# Changing a minibinder against an HTH merR-type domain-containing protein

Target sequence: MKKTTLSNSYNDFLSQVKVGIREVSDMTGISVRQLRYWEEKKIITSVDPNSAIRKFTLADIKKAILIKELIDDGYSLDGAAAKVEKRLKNINSLMDLIDLKLIEQ

Starting binder: MFRRAFDRHAEITEELFEAGLPLAPPEEREEVRRQHREYRRRRREARGSGDLRRSLAALIPDPDEFVELIAELL

Here is the predicted structure of the unmutated complex.
């Protein structure tokens, strides 16, 4: 039974698909070297950090794309990552509130 | 402003679904498609709400938190 039913309800399919770092690089245009650096800084996190094979969800890829866009606009890596994290949290909170309105009212 | 950020996130999500579905294990693809249909339904309902800002304000009673959330999405 999956444990992620509440925390990922709006974008559940993004958490279902897992790809390797080469696929992340191909899909984002971010080099493998940069992605490894971002992983070292904990900006993106592989699904199983104990595995020798690094897999990332499409949700991680979405985060990486948004971070790259802010870096291209002049943000530092850490500033971009913080802003994207807050933005994603706020959108998810908003979608949860909308779902509650549709159910309760 | 909020709609603009919401639309950009939705655009990326659709691109990732199209690129990512063939990369999913074959036995998981139908469930991924089902969850994507549910995502589209929820997104359509959220965009169709004429009262999205008011609904958010009603559920976040602290006006400083509400203003901060809206400003971060703009």
């Amino acid at each position: 039974m999956k444990k992620t039913t509440l925390s990922n309800s709006y974008n559940d399919f993004l958490s279902q698909v897992k790809v390797g770092i080469r696929e992340v690089s191909d899909m984002t245009g971010i080099s493998v070297r940069q992605l490894r650096y971002w992983e070292e800084k904990k900006i993106i996190t592989s699904v199983d950090p104990n595995s020798a094979i690094r897999k990332f969800t499409l949700a991680d890829i979405k985060k990486a794309i948004l971070i790259k866009e802010l870096i291209d606009d002049g943000y530092s890596l850490d500033g971009a990552a913080a802003k994207v994290e807050k933005r994603l949290k706020n959108i998810n909170s908003l979608m949860d509130l909308i779902d509650l309105k549709l159910i309760e009212q | 402003m909020f709609r603009r950020a919401f639309d950009r996130h939705a655009e990326i999500t659709e691109e990732l679904f199209e690129a990512g579905l063939p990369l999913a294990p074959p036995e998981e693809r139908e469930e991924v498609r089902r969850q994507h249909r549910e995502y589209r339904r929820r997104r359509r309902e959220a965009r169709g709400s004429g009262d999205l800002r008011r609904s958010l304000a009603a559920l976040i009673p602290d006006p400083d938190e509400f203003v901060e959330l809206i400003a971060e999405l703009l």

The structures and binding effects described here are computed predictions, presumably reasonable but never measured.

## The binder's second helix and its neighbors

Round 1. What happens if we change binder Arg8 to Ile, Arg42 to His, Arg43 to Pro and Ser55 to Phe? Arg8 pairs with target Glu69, Arg42 with target Asp99 while touching Tyr10, and Ser55 hydrogen-bonds to target Lys101. Arg43 has no stable partner.

Result: The set is predicted to be very harmful, and no reliable pose emerges. Lost salt bridges and a helix-breaking proline are plausible causes. The starting design remains the parent, the best so far, on which each round builds.

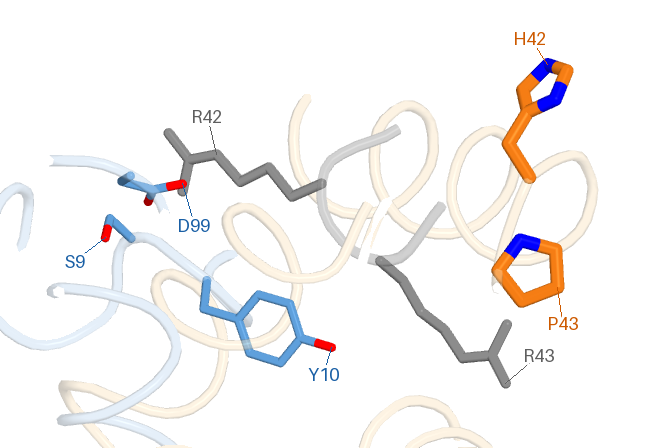
Arg42 to His and Arg43 to Pro, overlaid on the parent's pose near target Tyr10 and Asp99, with old side chains gray, new ones orange and target residues blue. Throughout, dashed lines are the polar contacts of just the one model drawn; the text follows the consensus of the predictions, so the two can differ.

Round 2. How about Phe17 to Leu, His36 to Val, Arg42 to Met and Arg43 to Asn? Both rings rest against target Phe13, and the arginines are as before.

Result: This variant badly underperforms in silico, with no trustworthy placement. Stripping the rings from around target Phe13 may cost too much packing.

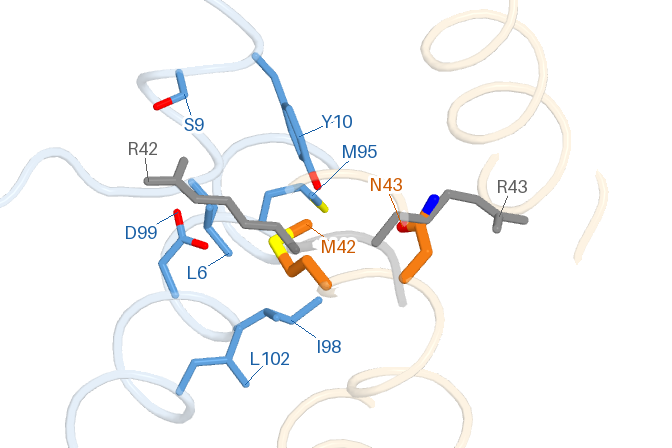
Arg42 to Met and Arg43 to Asn, with target Leu6, Tyr10 and Asp99.

Round 3. What do Leu23 to Val and Tyr39 to Trp do? Leu23 touches target Val19, while Tyr39 lies against target Tyr10 and Phe13.

Result: The pair is predicted to be very harmful, leaving the pose uncertain. Tryptophan may be too bulky here, or valine too short.

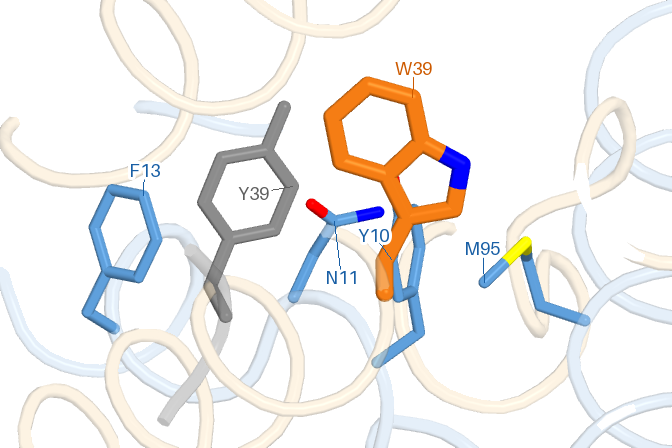
Tyr39 to Trp, overlaid on the parent's pose beside target Tyr10 and Phe13.

Round 4. What about Leu52 to Ile, Ser55 to Phe and Leu73 to Thr? Leu52 meets target Leu94 and Ile98, Ser55 bonds to target Lys101, and Leu73 covers target Ile91.

Result: The variant underperforms in silico and has no dependable pose. Phenylalanine could crowd the interface, and threonine offers less greasy surface.

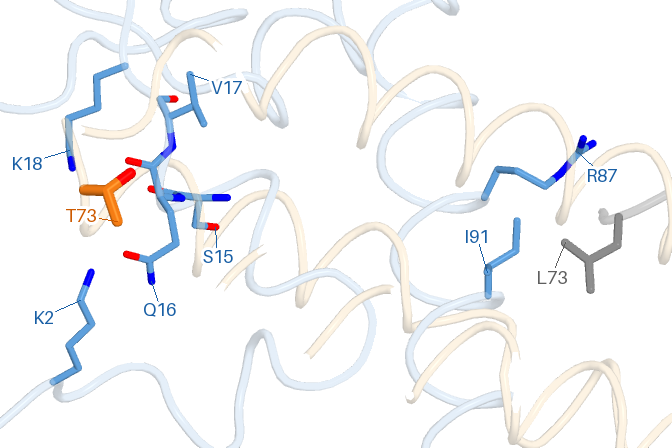
Leu73 to Thr, overlaid on the parent's pose with target Arg87 and Ile91.

Round 5. How do Gln35 to Glu and Ala46 to Pro fare? Gln35 touches target Asp12 and bonds to the backbone of target Phe13. Ala46 meets target Ile98.

Result: They are predicted to be very harmful, with no convincing complex. Glutamate may repel target Asp12, and proline may bend the helix.

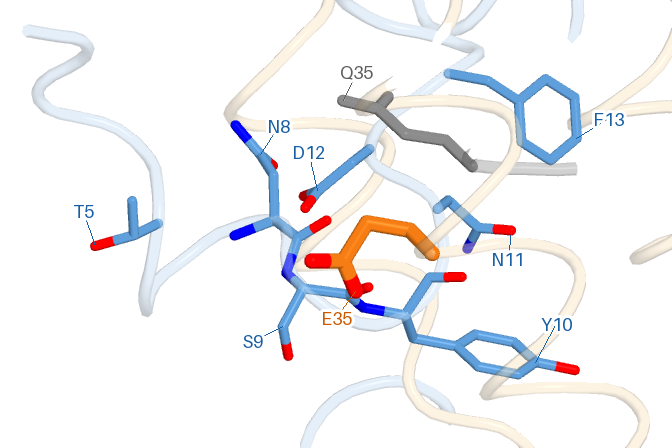
Gln35 to Glu, overlaid on the parent's pose near target Asp12 and Phe13.

## Around target Phe13, Leu97 and Lys62

Round 6. What follows from His36 to Tyr and Leu59 to Met? His36 contacts target Phe13, and Leu59, in a loop, contacts target Leu97.

Result: The pair outperforms the parent by a wide margin in silico and replaces it. Tyr36 stays on target Phe13, Met59 reaches target Lys101 as well as Leu97, and the pose shifts. A larger ring and a longer, flexible chain may fit better, though their contributions cannot be separated.

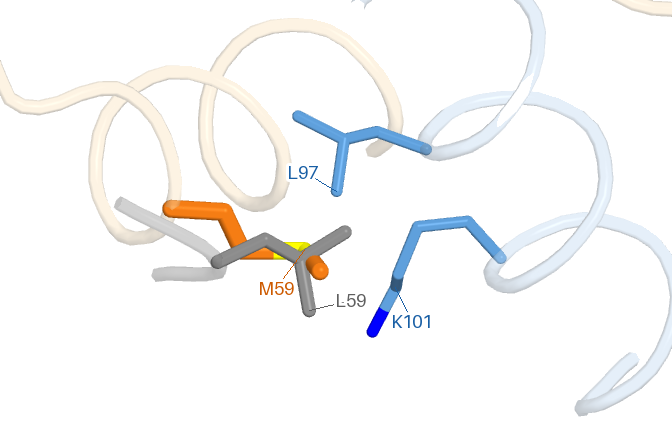
Leu59 to Met, with target Leu97 and Lys101.

Round 7. What if Phe2 goes to Tyr, His9 to Ser and Ile60 to Val? In the new parent, Phe2 lacks a stable contact, His9 touches target Tyr10 and bonds to Lys62, and Ile60 meets target Leu97.

Result: These changes are predicted to be harmful. Ser9 keeps the hydrogen bond but leaves target Tyr10, while Val60 and Tyr2 have no lasting partner. The shorter side chains probably give up useful packing.

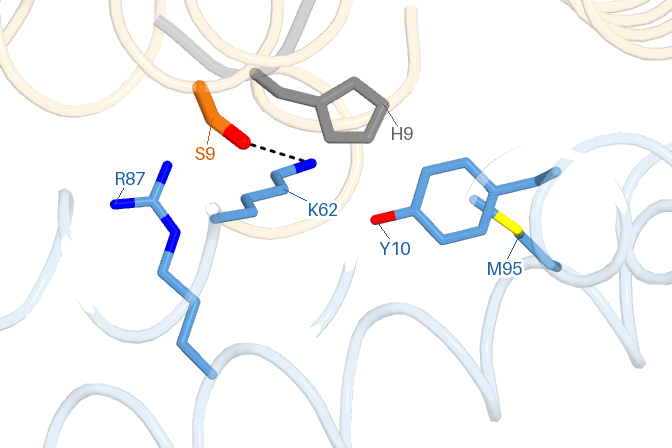
His9 to Ser, with target Tyr10 and Lys62.

Round 8. How about Ala5 to Arg, Phe6 to Tyr, Leu16 to Met and Tyr39 to Pro? On the target, Ala5 grazes Leu70, Phe6 meets Arg87, Leu16 nestles among Leu58, Ile61 and Lys62, and Tyr39 covers Leu6, Ser9 and Tyr10.

Result: The design underperforms severely in silico, without a credible pose. Proline is the leading suspect, since it removes a ring and interrupts a helix.

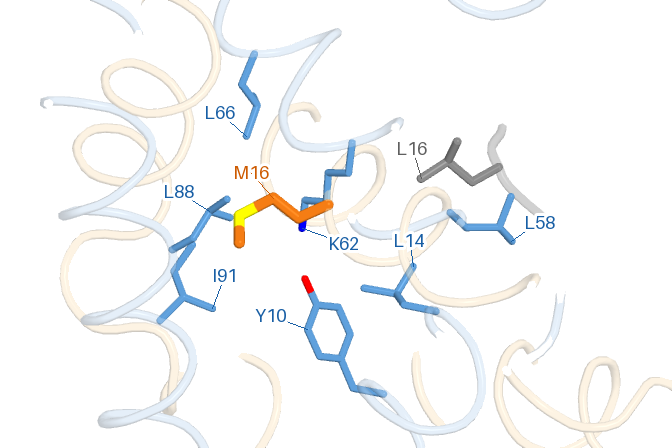
Leu16 to Met, overlaid on the parent's pose near target Leu14, Leu58 and Lys62.

Round 9. What comes of His9 to Asp, Gln35 to Ser and Arg42 to Leu? His9 engages target Tyr10 and Lys62, Gln35 touches target Asp12 and Phe13 and bonds to Gln16, and Arg42 now lies along target Thr4, Thr5 and Leu6.

Result: The trio is predicted to be helpful and carries forward. Asp9 forms a salt bridge with target Lys62 and a hydrogen bond with Tyr10. Ser35 keeps the bond to target Gln16, and Leu42 lies where arginine did. The new charge pair is an attractive explanation, but is never tested alone.

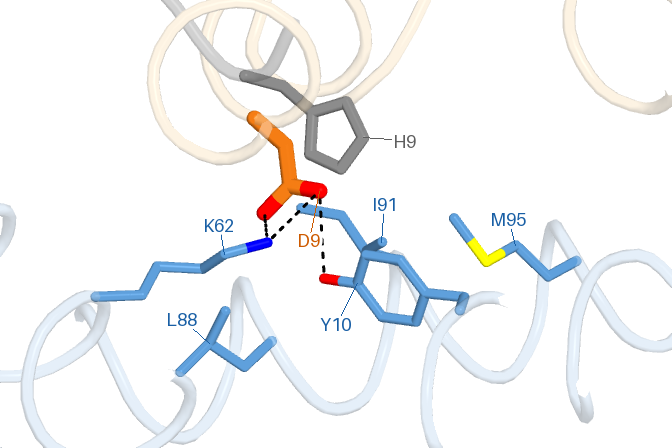
His9 to Asp, with target Tyr10, Lys62 and Ile91.

## The target's N-terminal stretch

Round 10. What do Phe17 to His, Val32 to Met, Leu42 to Asp and Leu56 to Met bring? Phe17 and Val32 share target Phe13, Leu42 covers target Thr4 through Leu6, and Leu56 meets target Leu97 and Ile98.

Result: The prediction is that they are very harmful. The pose moves, Asp42 bonds to target Thr4 and Ser9, and Met56 switches to target Leu94. The new hydrogen bonds may not repay the cost of putting polar groups at 17 and 42 against greasy neighbors.

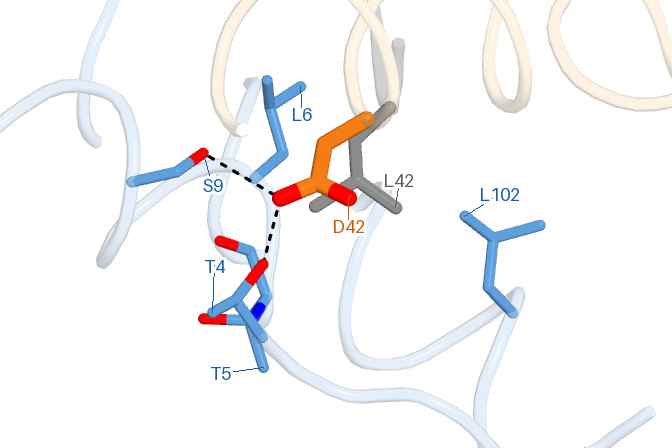
Leu42 to Asp, with target Thr4, Leu6 and Ser9.

Round 11. What about Thr13 to Leu, Gly20 to Trp, Val32 to Leu and Tyr39 to Met? On the target, Thr13 touches Phe13 and bonds to Lys62, Gly20 skims Val17, Met27 and Leu58, Val32 meets Phe13 and Val17, and Tyr39 spans Leu6, Ser9 and Tyr10.

Result: In silico, this set underperforms heavily. Leu13 and Trp20 gain neighbors, but the pose shifts, Phe6 leaves target Leu94 and Met95, and Met39 misses target Leu6. The added bulk may push the binder out of register.

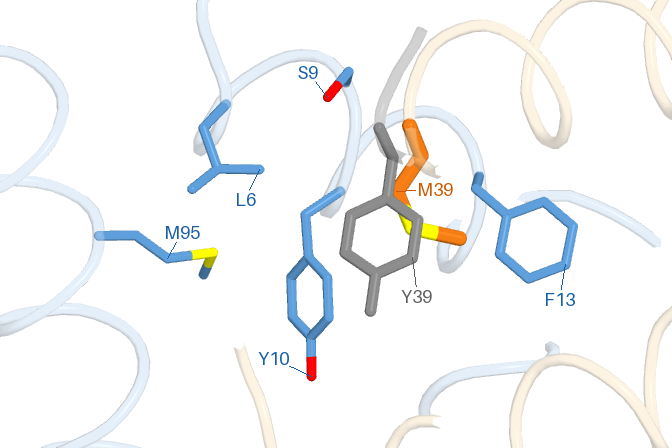
Tyr39 to Met, with target Ser9, Tyr10 and Phe13.

Round 12. How do Glu28 to Arg, Leu42 to Tyr, Glu45 to Leu and Leu69 to Thr compare? The glutamates only brush target Gln16 and Leu102, respectively. Leu42 covers target Thr4 through Leu6, and Leu69 touches target Asn90.

Result: They are predicted to be harmful. Tyr42 adds a bond to the backbone of target Thr4, but Leu45 and Thr69 find no steady partner, and Leu56 leaves target Ile98. Those losses may outweigh the gain.

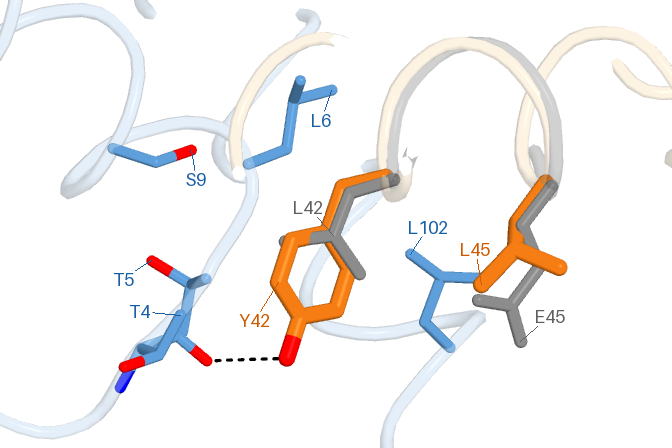
Leu42 to Tyr and Glu45 to Leu, with target Thr4, Leu6 and Leu102.

Round 13. What happens with Phe17 to Ile, Glu31 to Thr, Ser49 to Asp and Glu72 to Ser? Phe17 rests on target Phe13, Glu31 grazes target Gln16, Ser49 grazes target Lys101, and Glu72 pairs with target Lys86 and bonds to Asn90.

Result: The variant falls far behind, underperforming in silico. Ile17 still reaches target Phe13 and adds Tyr10, but Ser72 loses the salt bridge. That loss or the missing ring could be responsible.

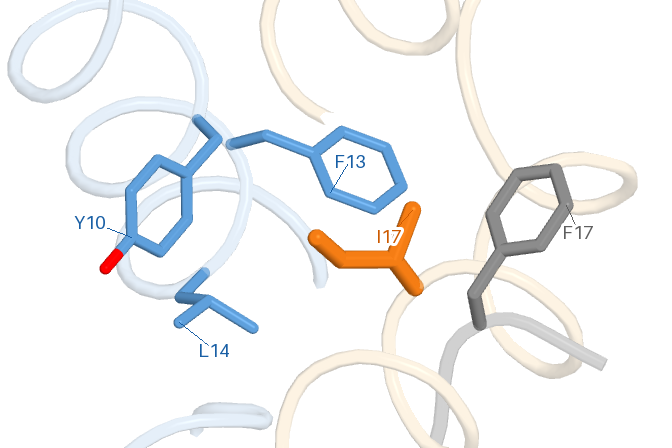
Phe17 to Ile, with target Tyr10, Phe13 and Leu14.

## The binder's first and third helices and their surroundings

Round 14. What of Phe2 to Tyr, Ile12 to Val, Ser55 to Ala and Leu56 to Ile? Phe2 has no fixed partner. On the target, Ile12 meets Lys62, Ile65 and Leu66, Ser55 touches Lys101, and Leu56 meets Leu97 and Ile98.

Result: This combination outperforms the parent in silico and takes its place. Tyr2 reaches target Asn90, Val12 gives up target Leu66, Ala55 meets target Leu97, and Ile56 moves to target Leu94. Compact nonpolar groups may seat the third helix better. Tyr2 also appeared in round 7, so it is no guarantee of a gain.

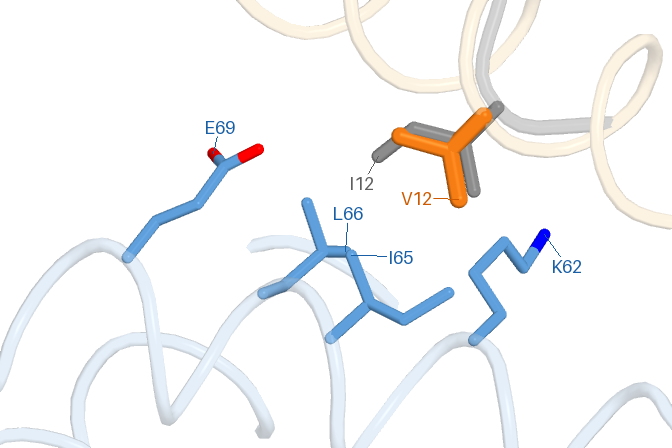
Ile12 to Val, with target Lys62, Ile65 and Leu66.

Round 15. How about Phe6 to Ala, Leu16 to Met, Phe17 to Tyr and Val32 to Ile? Phe6 touches target Met95, Leu16 sits among target Leu58, Ile61 and Lys62, and Phe17 and Val32 flank target Phe13.

Result: The changes are predicted to be harmful. Met16 adds target Met27 and Ile65, and Tyr17 and Ile32 keep their partners, but Ala6 only skims target Ile91. Removing the ring at 6 probably leaves a gap.

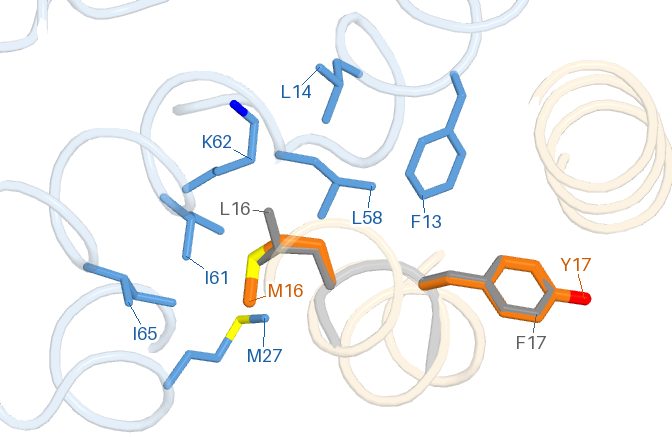
Leu16 to Met and Phe17 to Tyr, with target Phe13, Met27, Leu58 and Ile65.

Round 16. What do Thr13 to Val, Glu38 to Ala, Arg44 to Asp and Asp51 to Ala do? Thr13 touches target Phe13 but no longer bonds to Lys62. Glu38 meets target Thr4, Arg44 has no regular partner, and Asp51 pairs with target Lys101.

Result: The set is predicted to be helpful and becomes the parent. Val13 touches target Phe13 and Lys62, Ala51 lies against target Lys101 and Leu102, and Phe6 gains target Leu94 and Ile98. Ala38 and Asp44 contribute little contact. Valine may suit because it sheds an unpaired hydroxyl without the bulk of round 11's leucine.

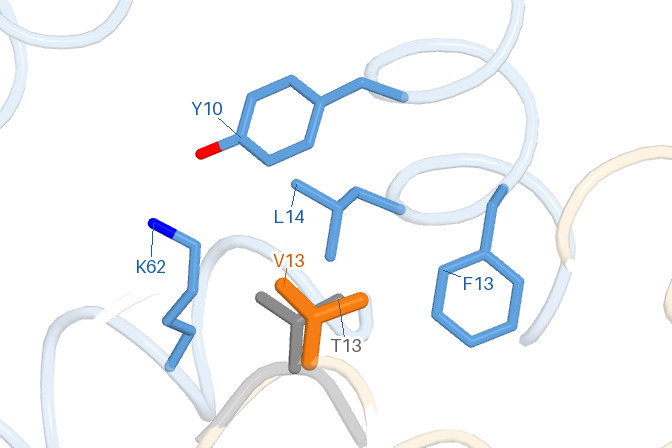
Thr13 to Val, with target Tyr10, Phe13 and Lys62.

Round 17. What about Glu31 to Asn, Ala38 to Ser, Ser49 to Phe and Asp62 to Glu? Glu31 brushes target Gln16, and Ala38 brushes target Thr4 and Ser9. Ser49 bonds to target Gln105, while Asp62, in a loop, pairs with target Lys86.

Result: The design underperforms in silico. Asn31 and Ser38 remain peripheral, Phe49 loses the hydrogen bond, and Glu62 loses the salt bridge. Keeping the charge seems insufficient if the geometry changes.

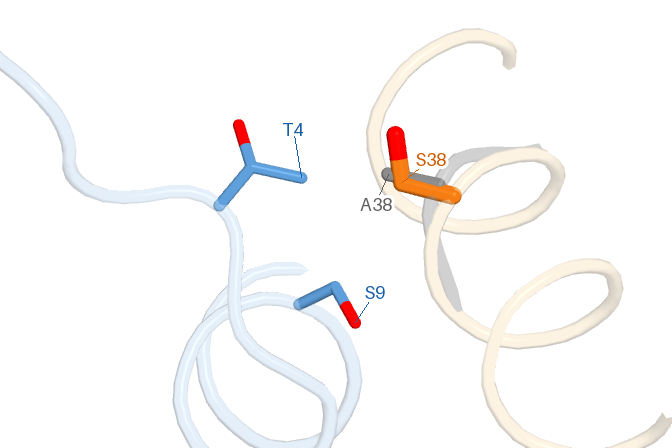
Ala38 to Ser, with target Thr4 and Ser9.

Round 18. How do Asp9 to Gln, Val32 to Met and Ile56 to Val fare? Asp9 engages target Tyr10, Lys62 and Ile91, Val32 meets target Phe13, Gln16 and Val17, and Ile56 rests on target Leu94.

Result: They are predicted to be harmful. Gln9 bonds to target Lys62 but lacks the salt bridge and leaves Tyr10, while Val56 hardly reaches target Leu94. Met32's added backbone bond to target Gln16 apparently cannot compensate.

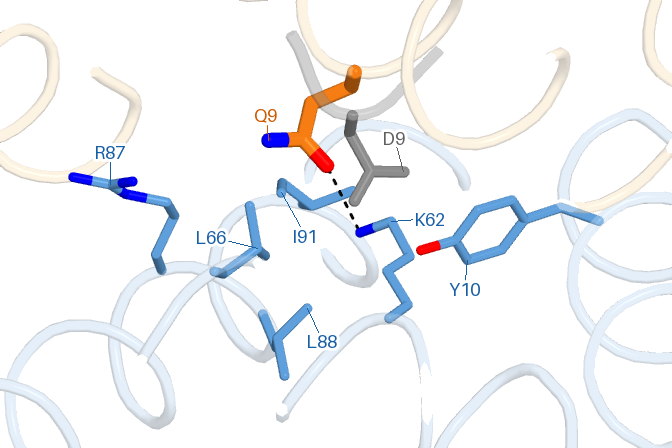
Asp9 to Gln, with target Tyr10, Lys62 and Ile91.

## What this target wants

The best design comes from round 16 and also carries the changes of rounds 6, 9 and 14. It far outperforms the start in silico, with a confidently predicted interface.

Final binder: MYRRAFDRDAEVVEELFEAGLPLAPPEEREEVRRSYRAYRRLRDEARGSGALRRAIAAMIPDPDEFVELIAELL

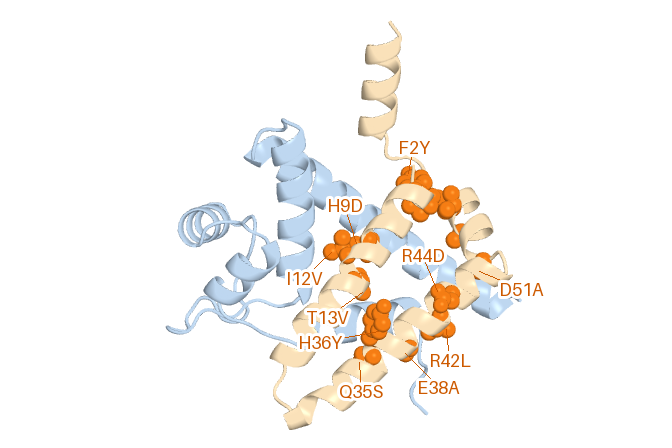
The final complex, with the target pale blue, the binder pale orange and side chains that differ from the start as orange spheres.

Because changes always came in groups, these preferences are inferences. The predictions favor aromatic rings at binder positions 17 and 36 against target Phe13, joined by compact Val13 and Val32. They also favor Tyr39 and Leu42 along the target's N-terminal stretch, and Val12 and Leu16 beside target Lys62.

On the target's greasy face of Leu94, Met95, Leu97 and Ile98, the favored binder residues are nonpolar: Phe6, Leu52, small Ala55, Ile56 and flexible Met59. Polar groups do best with a well-placed partner, as in binder Asp9 with target Lys62 and Tyr10, Asp62 with target Lys86, Arg8 with target Glu69, and Ser35 with target Gln16.

The predictions disfavor prolines in the binder's second helix, bulky additions at 13, 20 or 55, and replacing the side chains at 6, 17 or 39. Extra contacts alone are a poor guide, since several variants gain them and still underperform in silico.